Shaping a nanobody against a bacterial plasmid stabilization protein

A glutamate stands out among the phenylalanines on one face of a bacterial plasmid stabilization protein, offering a hydrogen-bond partner beside a broad nonpolar patch. This protein is the target, and the binder is a nanobody whose second binding loop, CDR2, lies against the glutamate. All structures and binding effects described here come from a model that predicts structure, and none has been measured at the bench.

Target sequence: MIIEFLDEAEQELFEAAYWYESKEAGLGIRFRNEIFHILNRIIDDPLLWRERTGGYRRVNCLIFPYFVPFFIRGNKIIIAAIAHDHRKPGYWKSRA

Starting nanobody: EVQLVESGGGLVQAGGSLRLSCVASGITSGIIVMAWYRQPPGNERDWVATILTRRSDYADSVKGRFTVSRDNAKNTLYLQMNSLEPEDTATYYCWDYLRKIWGQGTLVTVSS

Computed backbone of the complex, before any changes:
Amino acid sequence: MIIEFLDEAEQELFEAAYWYESKEAGLGIRFRNEIFHILNRIIDDPLLWRERTGGYRRVNCLIFPYFVPFFIRGNKIIIAAIAHDHRKPGYWKSRA
Amino acid sequence: EVQLVESGGGLVQAGGSLRLSCVASGITSGIIVMAWYRQPPGNERDWVATILTRRSDYADSVKGRFTVSRDNAKNTLYLQMNSLEPEDTATYYCWDYLRKIWGQGTLVTVSS
Repeated sequence: MIIEFLDEAEQELFEAAYWYESKEAGLGIRFRNEIFHILNRIIDDPLLWRERTGGYRRVNCLIFPYFVPFFIRGNKIIIAAIAHDHRKPGYWKSRA
Repeated sequence: EVQLVESGGGLVQAGGSLRLSCVASGITSGIIVMAWYRQPPGNERDWVATILTRRSDYADSVKGRFTVSRDNAKNTLYLQMNSLEPEDTATYYCWDYLRKIWGQGTLVTVSS
């Protein structure tokens, strides 16, 4: 399967990492690495994660209050957002 | 059997420029989350730059001098290195985060 990172999701990743780095040196790097670890878990077994209402799946960060919602479309895994837990649920669904 | 092969390293005078390439072979799905690292002689590998689809991030020591880019049609990652300094001397590696593979490395030597 092919991973495709939506532009808005990529922007959210860099903005969040920048914000964390401004709070503590090295924290933005740790945040980014957590997200990349999640992408590894998704590509290893994308169907492991249950499909939710709205047709998406998600993986939660262990340490940070973020999750990665994604869609499976044919042979593509579409990373729709790097979403903060407290944002409006499903705000990224119009992107896919 | 995915492989990453770096090239473009060599000897260059301080103030000079080099462009490194990293060609990914055996890949059917393209390169998405890639990075450049470097290992100075006798030291650990240090992060240089990361690139996703269109955004990139750089170590402070190379900001403004180095530019990472990609050509998705060729599955190739590039590192343009300008205003090179002797402390940039290292073996440069590309890294694929999703496949967890390193390239073989290409040596860059910057003379004063």

Residues are numbered sequentially along each chain, without an antibody numbering scheme. Each step makes substitutions in the parent, the best nanobody so far, and is judged against it.

Step 1. Ser29Asp adds a negative charge in CDR1, where the serine only grazes the target's Met1 and Ile2. Predicted binding is essentially unchanged, and the parent stays. The aspartate rests against target Ile2, a peripheral contact that seems to add little.

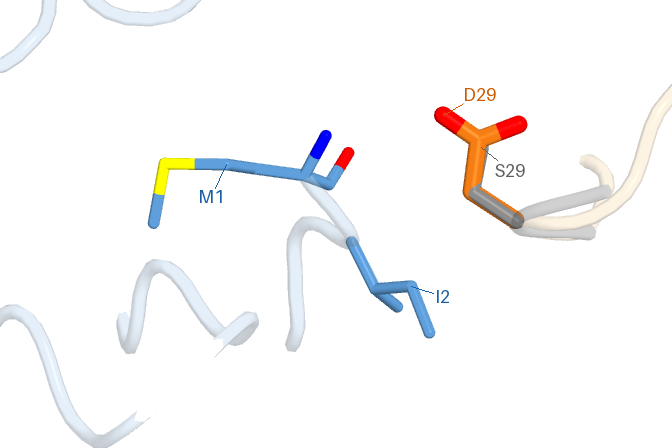
Ser29Asp beside target Met1 and Ile2, with the old side chain gray, the new one orange and target residues blue. Here and below, any dashes link polar atoms that lie close in one sampled model; the discussion ignores those that don't recur across predictions.

Step 2. Arg55Gly strips the side chain from a CDR2 residue that lies across target Glu10, Gln11 and Phe14 and hydrogen-bonds to Glu10 through its backbone. Predicted binding is weaker, and no reliable pose emerges. Glycine probably gives up useful packing while loosening the loop.

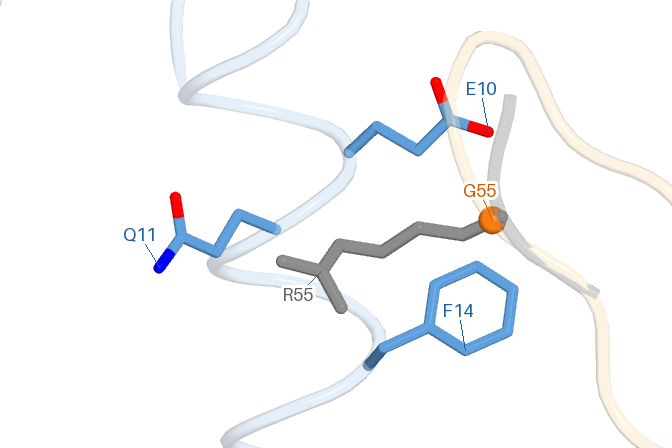
Arg55Gly, laid onto the parent's pose, with target Glu10, Gln11 and Phe14.

Step 3. Ser29Thr + Leu52Thr changes the peripheral serine and a CDR2 leucine nestled among target Phe5, Glu10, Phe14 and Phe36. The pair underperforms in silico and cannot be placed with confidence. A short, polar threonine would plausibly fill the aromatic hollow poorly, although the two effects are not separated.

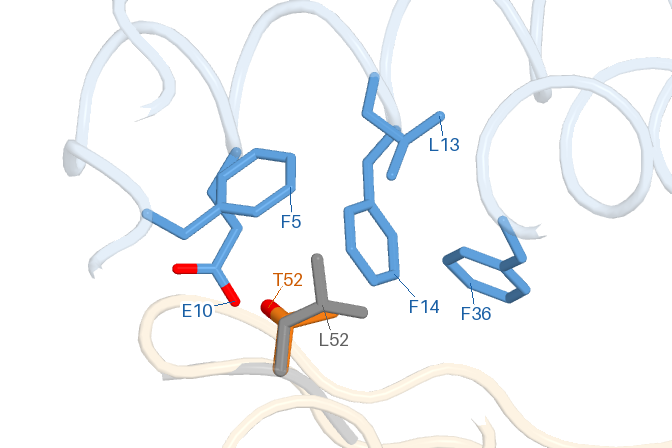
Leu52Thr, laid onto the parent's pose, among target Phe5, Glu10, Leu13, Phe14 and Phe36.

Step 4. Thr53Pro alters a CDR2 residue whose backbone hydrogen-bonds to target Glu10. The result is a predicted loss, with an uncertain pose. Proline lacks an amide hydrogen and restricts the backbone, either of which could disturb that bond.

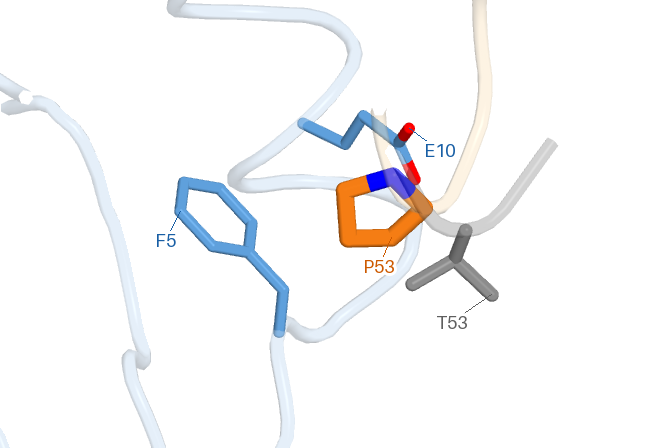
Thr53Pro, laid onto the parent's pose, near target Phe5 and Glu10.

Step 5. Ser29Asp + Ile32Leu revisits the aspartate and reshapes a CDR1 isoleucine that touches target Ile3. Predicted binding is reduced, and the complex is poorly defined. Since Ser29Asp alone is neutral, the altered branching at position 32 is the likelier cause, by itself or in combination.

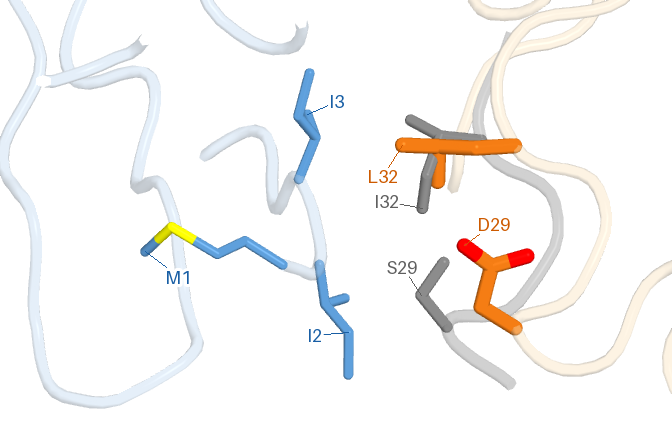
Ser29Asp + Ile32Leu beside target Met1, Ile2 and Ile3.

Step 6. Ser56Thr + Tyr97Arg replaces a CDR2 serine that brushes target Phe14 and a CDR3 tyrosine that leans on target Phe36. This variant is predicted to bind worse and has no dependable pose. Trading an aromatic partner for a charge may hurt, but the threonine could also contribute.

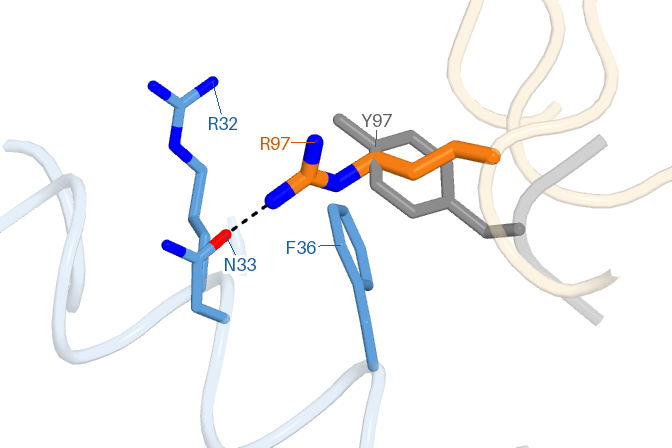
Tyr97Arg with target Arg32, Asn33 and Phe36.

Step 7. Leu52Arg puts a long, charged side chain where leucine meets the target's three phenylalanines and Glu10. Predicted binding is weaker, with no trustworthy placement. Burying a charge among aromatic rings probably costs more than the nearby glutamate could repay.

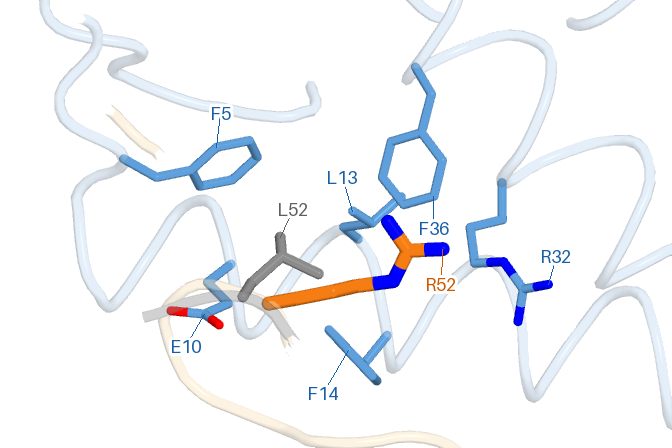
Leu52Arg, laid onto the parent's pose, among target Phe5, Glu10, Leu13, Phe14, Arg32 and Phe36.

Step 8. Arg55Leu exchanges the arginine lying across target Glu10, Gln11 and Phe14 for a compact hydrocarbon. It outperforms the parent in silico and is carried forward. Leucine keeps all three contacts and the backbone hydrogen bond, suggesting that this position needs nonpolar bulk more than positive charge.

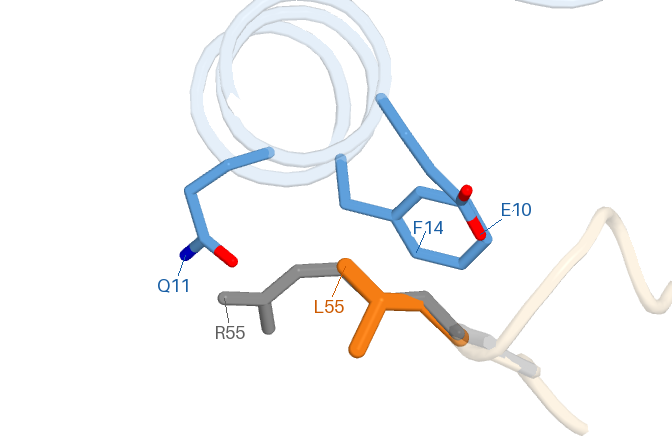
Arg55Leu against target Glu10, Gln11 and Phe14.

Step 9. Ser56Thr + Arg99Lys changes the serine, now skimming target Phe14 and Tyr18, and a CDR3 arginine with no lasting target contact. Predicted binding is reduced. The threonine still grazes Phe14, and the lysine finds no steady partner. Binder Leu98 gains target Asn40, but binder Trp47 and Leu52 lose target Arg32 and Phe36 respectively, and Thr53 loses its backbone bond to target Glu10. A branched residue at 56 may distort CDR2, though neither substitution is tested alone.

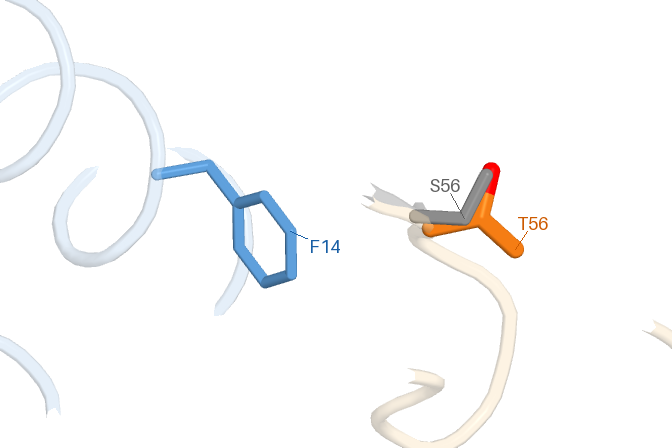
Ser56Thr beside target Phe14.

Step 10. Arg54Gly + Leu55Phe removes an arginine that forms a salt bridge with target Asp7 and enlarges the leucine on target Glu10, Gln11 and Phe14. Both old residues bond to Glu10 through their backbones. The predicted loss is large, and no convincing pose remains. A missing salt bridge, a looser loop or an oversized ring could each be responsible.

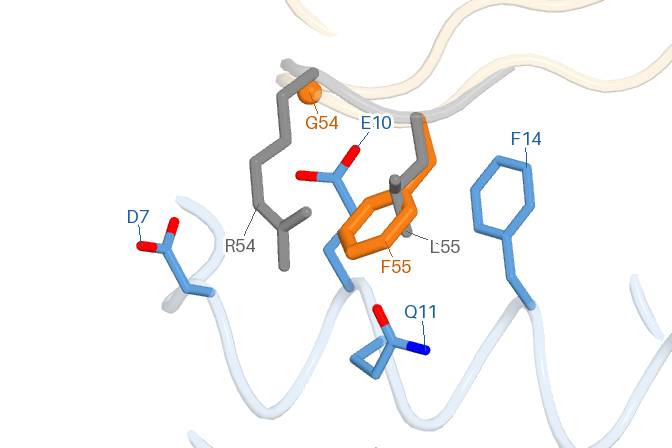
Arg54Gly + Leu55Phe, laid onto the parent's pose, with target Asp7, Glu10, Gln11 and Phe14.

Step 11. Ile31Leu swaps isomers at a CDR1 position that makes no consistent contact with the target. Predicted binding is improved, and this design becomes the parent. The leucine has no steady partner either, so the contacts do not explain the gain.

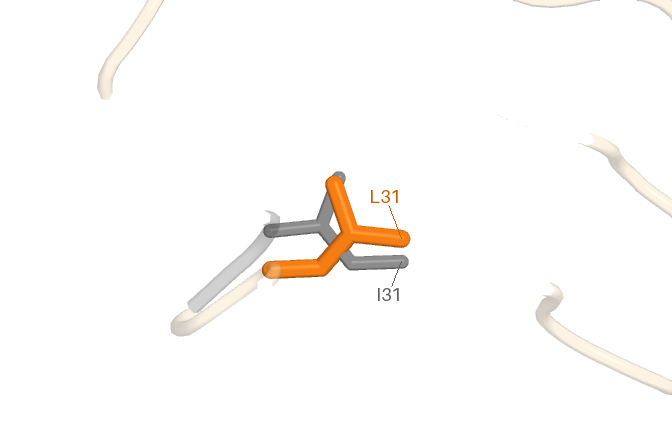
Ile31Leu, with no target residue near enough to draw.

Step 12. Thr53Tyr places a large ring where threonine holds target Glu10 by both backbone and side-chain hydrogen bonds. The variant is predicted to bind far worse, and its pose is uncertain. Tyrosine carries its hydroxyl much farther from the backbone and probably cannot reproduce this compact arrangement.

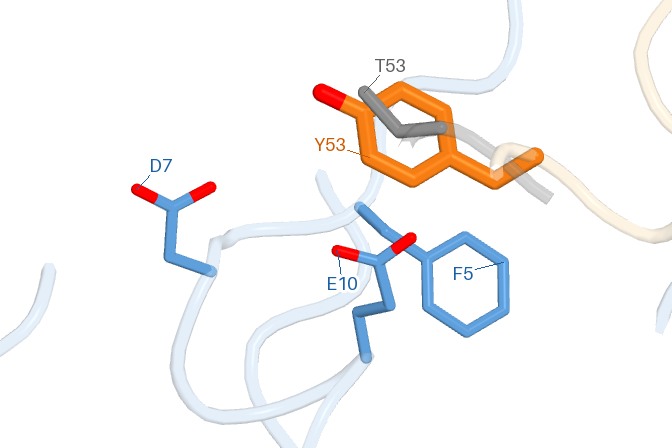
Thr53Tyr near target Phe5, Asp7 and Glu10.

Step 13. Leu98His introduces a polar ring at a CDR3 position resting on target Leu39. It underperforms in silico. Histidine touches target Ile43 instead, while binder Leu52 gains target Leu13 and binder Ser29 loses target Ile2. This aliphatic patch seems better matched by leucine.

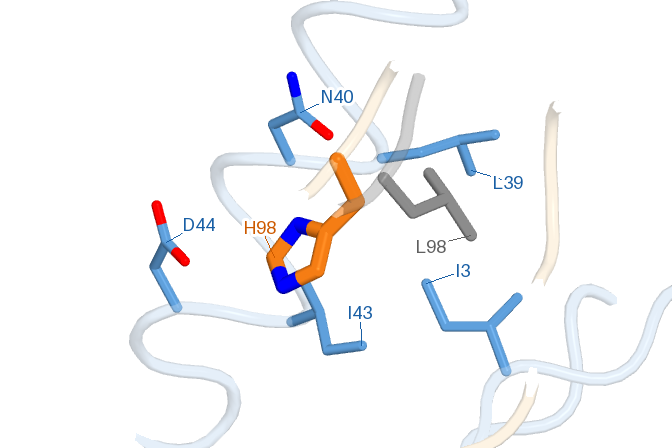
Leu98His among target Ile3, Leu39, Asn40, Ile43 and Asp44.

Step 14. Val33Ala + Arg99Lys trims a CDR1 valine touching target Phe36 and again replaces the arginine that lacks a steady partner. Predicted binding is much stronger, and both substitutions enter the parent. Alanine still meets Phe36, while lysine makes no lasting contact. Binder Leu98 now reaches Phe36 as binder Thr50 leaves it. The smaller residue may let CDR3 settle closer to that ring, but the gain can be assigned only to the pair.

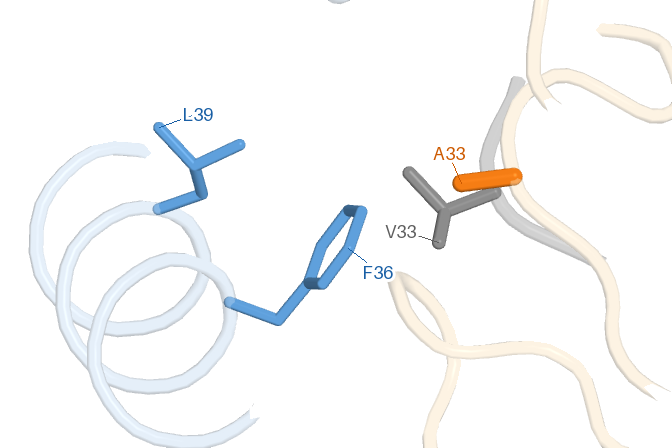
Val33Ala beside target Phe36 and Leu39.

Step 15. Leu52Phe offers an aromatic ring where leucine contacts target Phe5, Glu10, Phe14 and Phe36. Predicted binding is sharply reduced. The pose shifts, with the new ring meeting target Leu13, Arg32, Ile35, Phe36 and Leu39. Binder Trp47 loses target Ile29, and both it and Thr50 lose target Arg32. The hollow apparently selects for size and shape as well as nonpolar character.

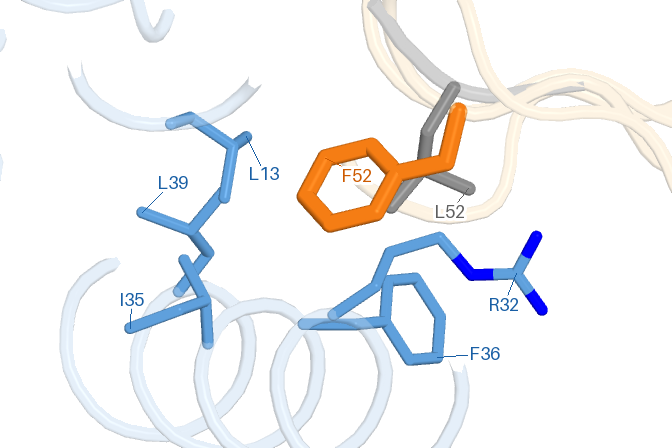
Leu52Phe, with the parent laid onto the new pose, among target Leu13, Arg32, Ile35, Phe36 and Leu39.

Step 16. Ser56Gly removes a side chain in only glancing contact with target Phe14. A large predicted loss follows. The nanobody moves, leaving glycine just brushing target Arg32. Binder Leu52 gains target Leu13 and Arg32, and Thr53 gains target Phe5, but binder Trp47 and Thr50 lose the same contacts as in step 15. Serine may help set the loop's shape, which would also fit the two variants containing Ser56Thr.

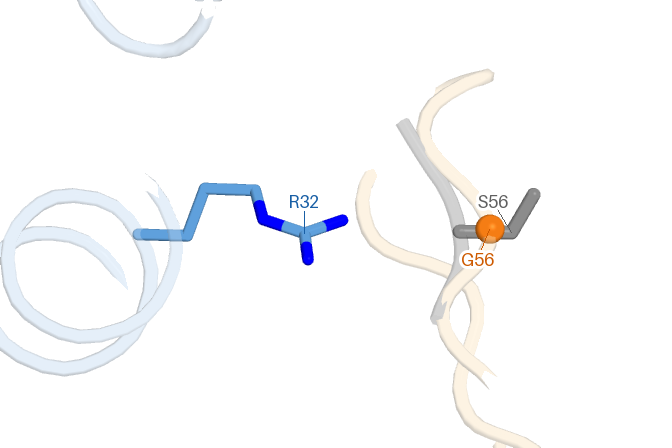
Ser56Gly, with the parent laid onto the new pose, near target Arg32.

Step 17. Leu55Ser puts a small polar residue in place of the leucine covering target Glu10, Gln11 and Phe14. Predicted binding is far weaker. Serine keeps the backbone bond and the Phe14 contact and adds a hydrogen bond to Glu10, but no longer packs against Glu10 or Gln11. Binder Thr50 gains target Phe14, while binder Arg54 loses its bond to the backbone of target Asp7. The extra hydrogen bond seems a poor exchange for nonpolar coverage.

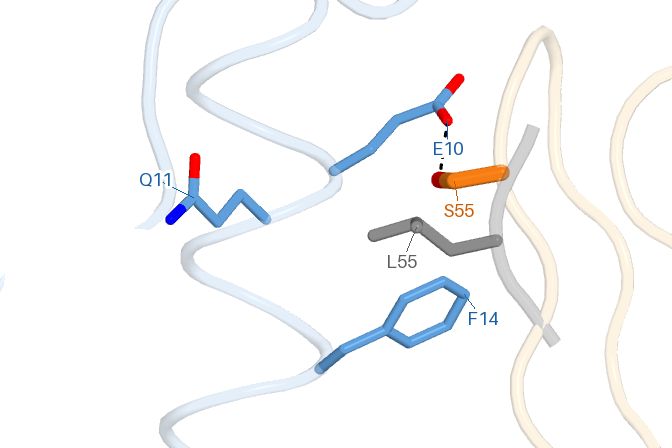
Leu55Ser against target Glu10, Gln11 and Phe14.

The best design is the one from step 14, carrying Ile31Leu + Val33Ala + Arg55Leu + Arg99Lys. It is predicted to bind far better than the starting nanobody, and its interface is modelled with confidence.

Final nanobody: EVQLVESGGGLVQAGGSLRLSCVASGITSGLIAMAWYRQPPGNERDWVATILTRLSDYADSVKGRFTVSRDNAKNTLYLQMNSLEPEDTATYYCWDYLKKIWGQGTLVTVSS

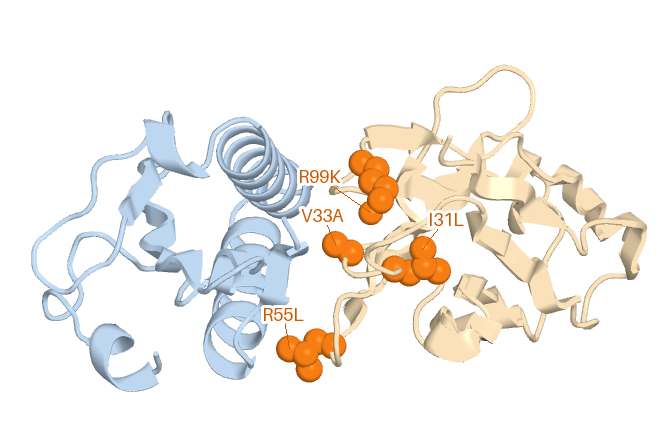
The final complex, with the target pale blue, the binder pale orange and side chains that differ from the start as orange spheres.

Against this target, the predictions favor a CDR2 that grips target Glu10 with the backbone of residues 53 to 55. Binder Thr53 adds a short-range hydroxyl bond, and Arg54 pairs with target Asp7. Leucine is the preferred side chain among those tried at both 52, within the target's phenylalanine cluster, and 55, across target Gln11 and Phe14. Serine is worth keeping at 56 despite its slight contact.

Around target Phe36, the predictions favor close nonpolar packing by binder Ala33, Tyr97 and Leu98, with the alanine supported only in company with Lys99. Binder Ile32 and framework Trp47 extend the modelled interface, and Leu31 helps for reasons the contacts leave open. The predictions argue against charge or a larger ring at 52, proline or tyrosine at 53, very small residues at 55, glycine at 56 and histidine at 98.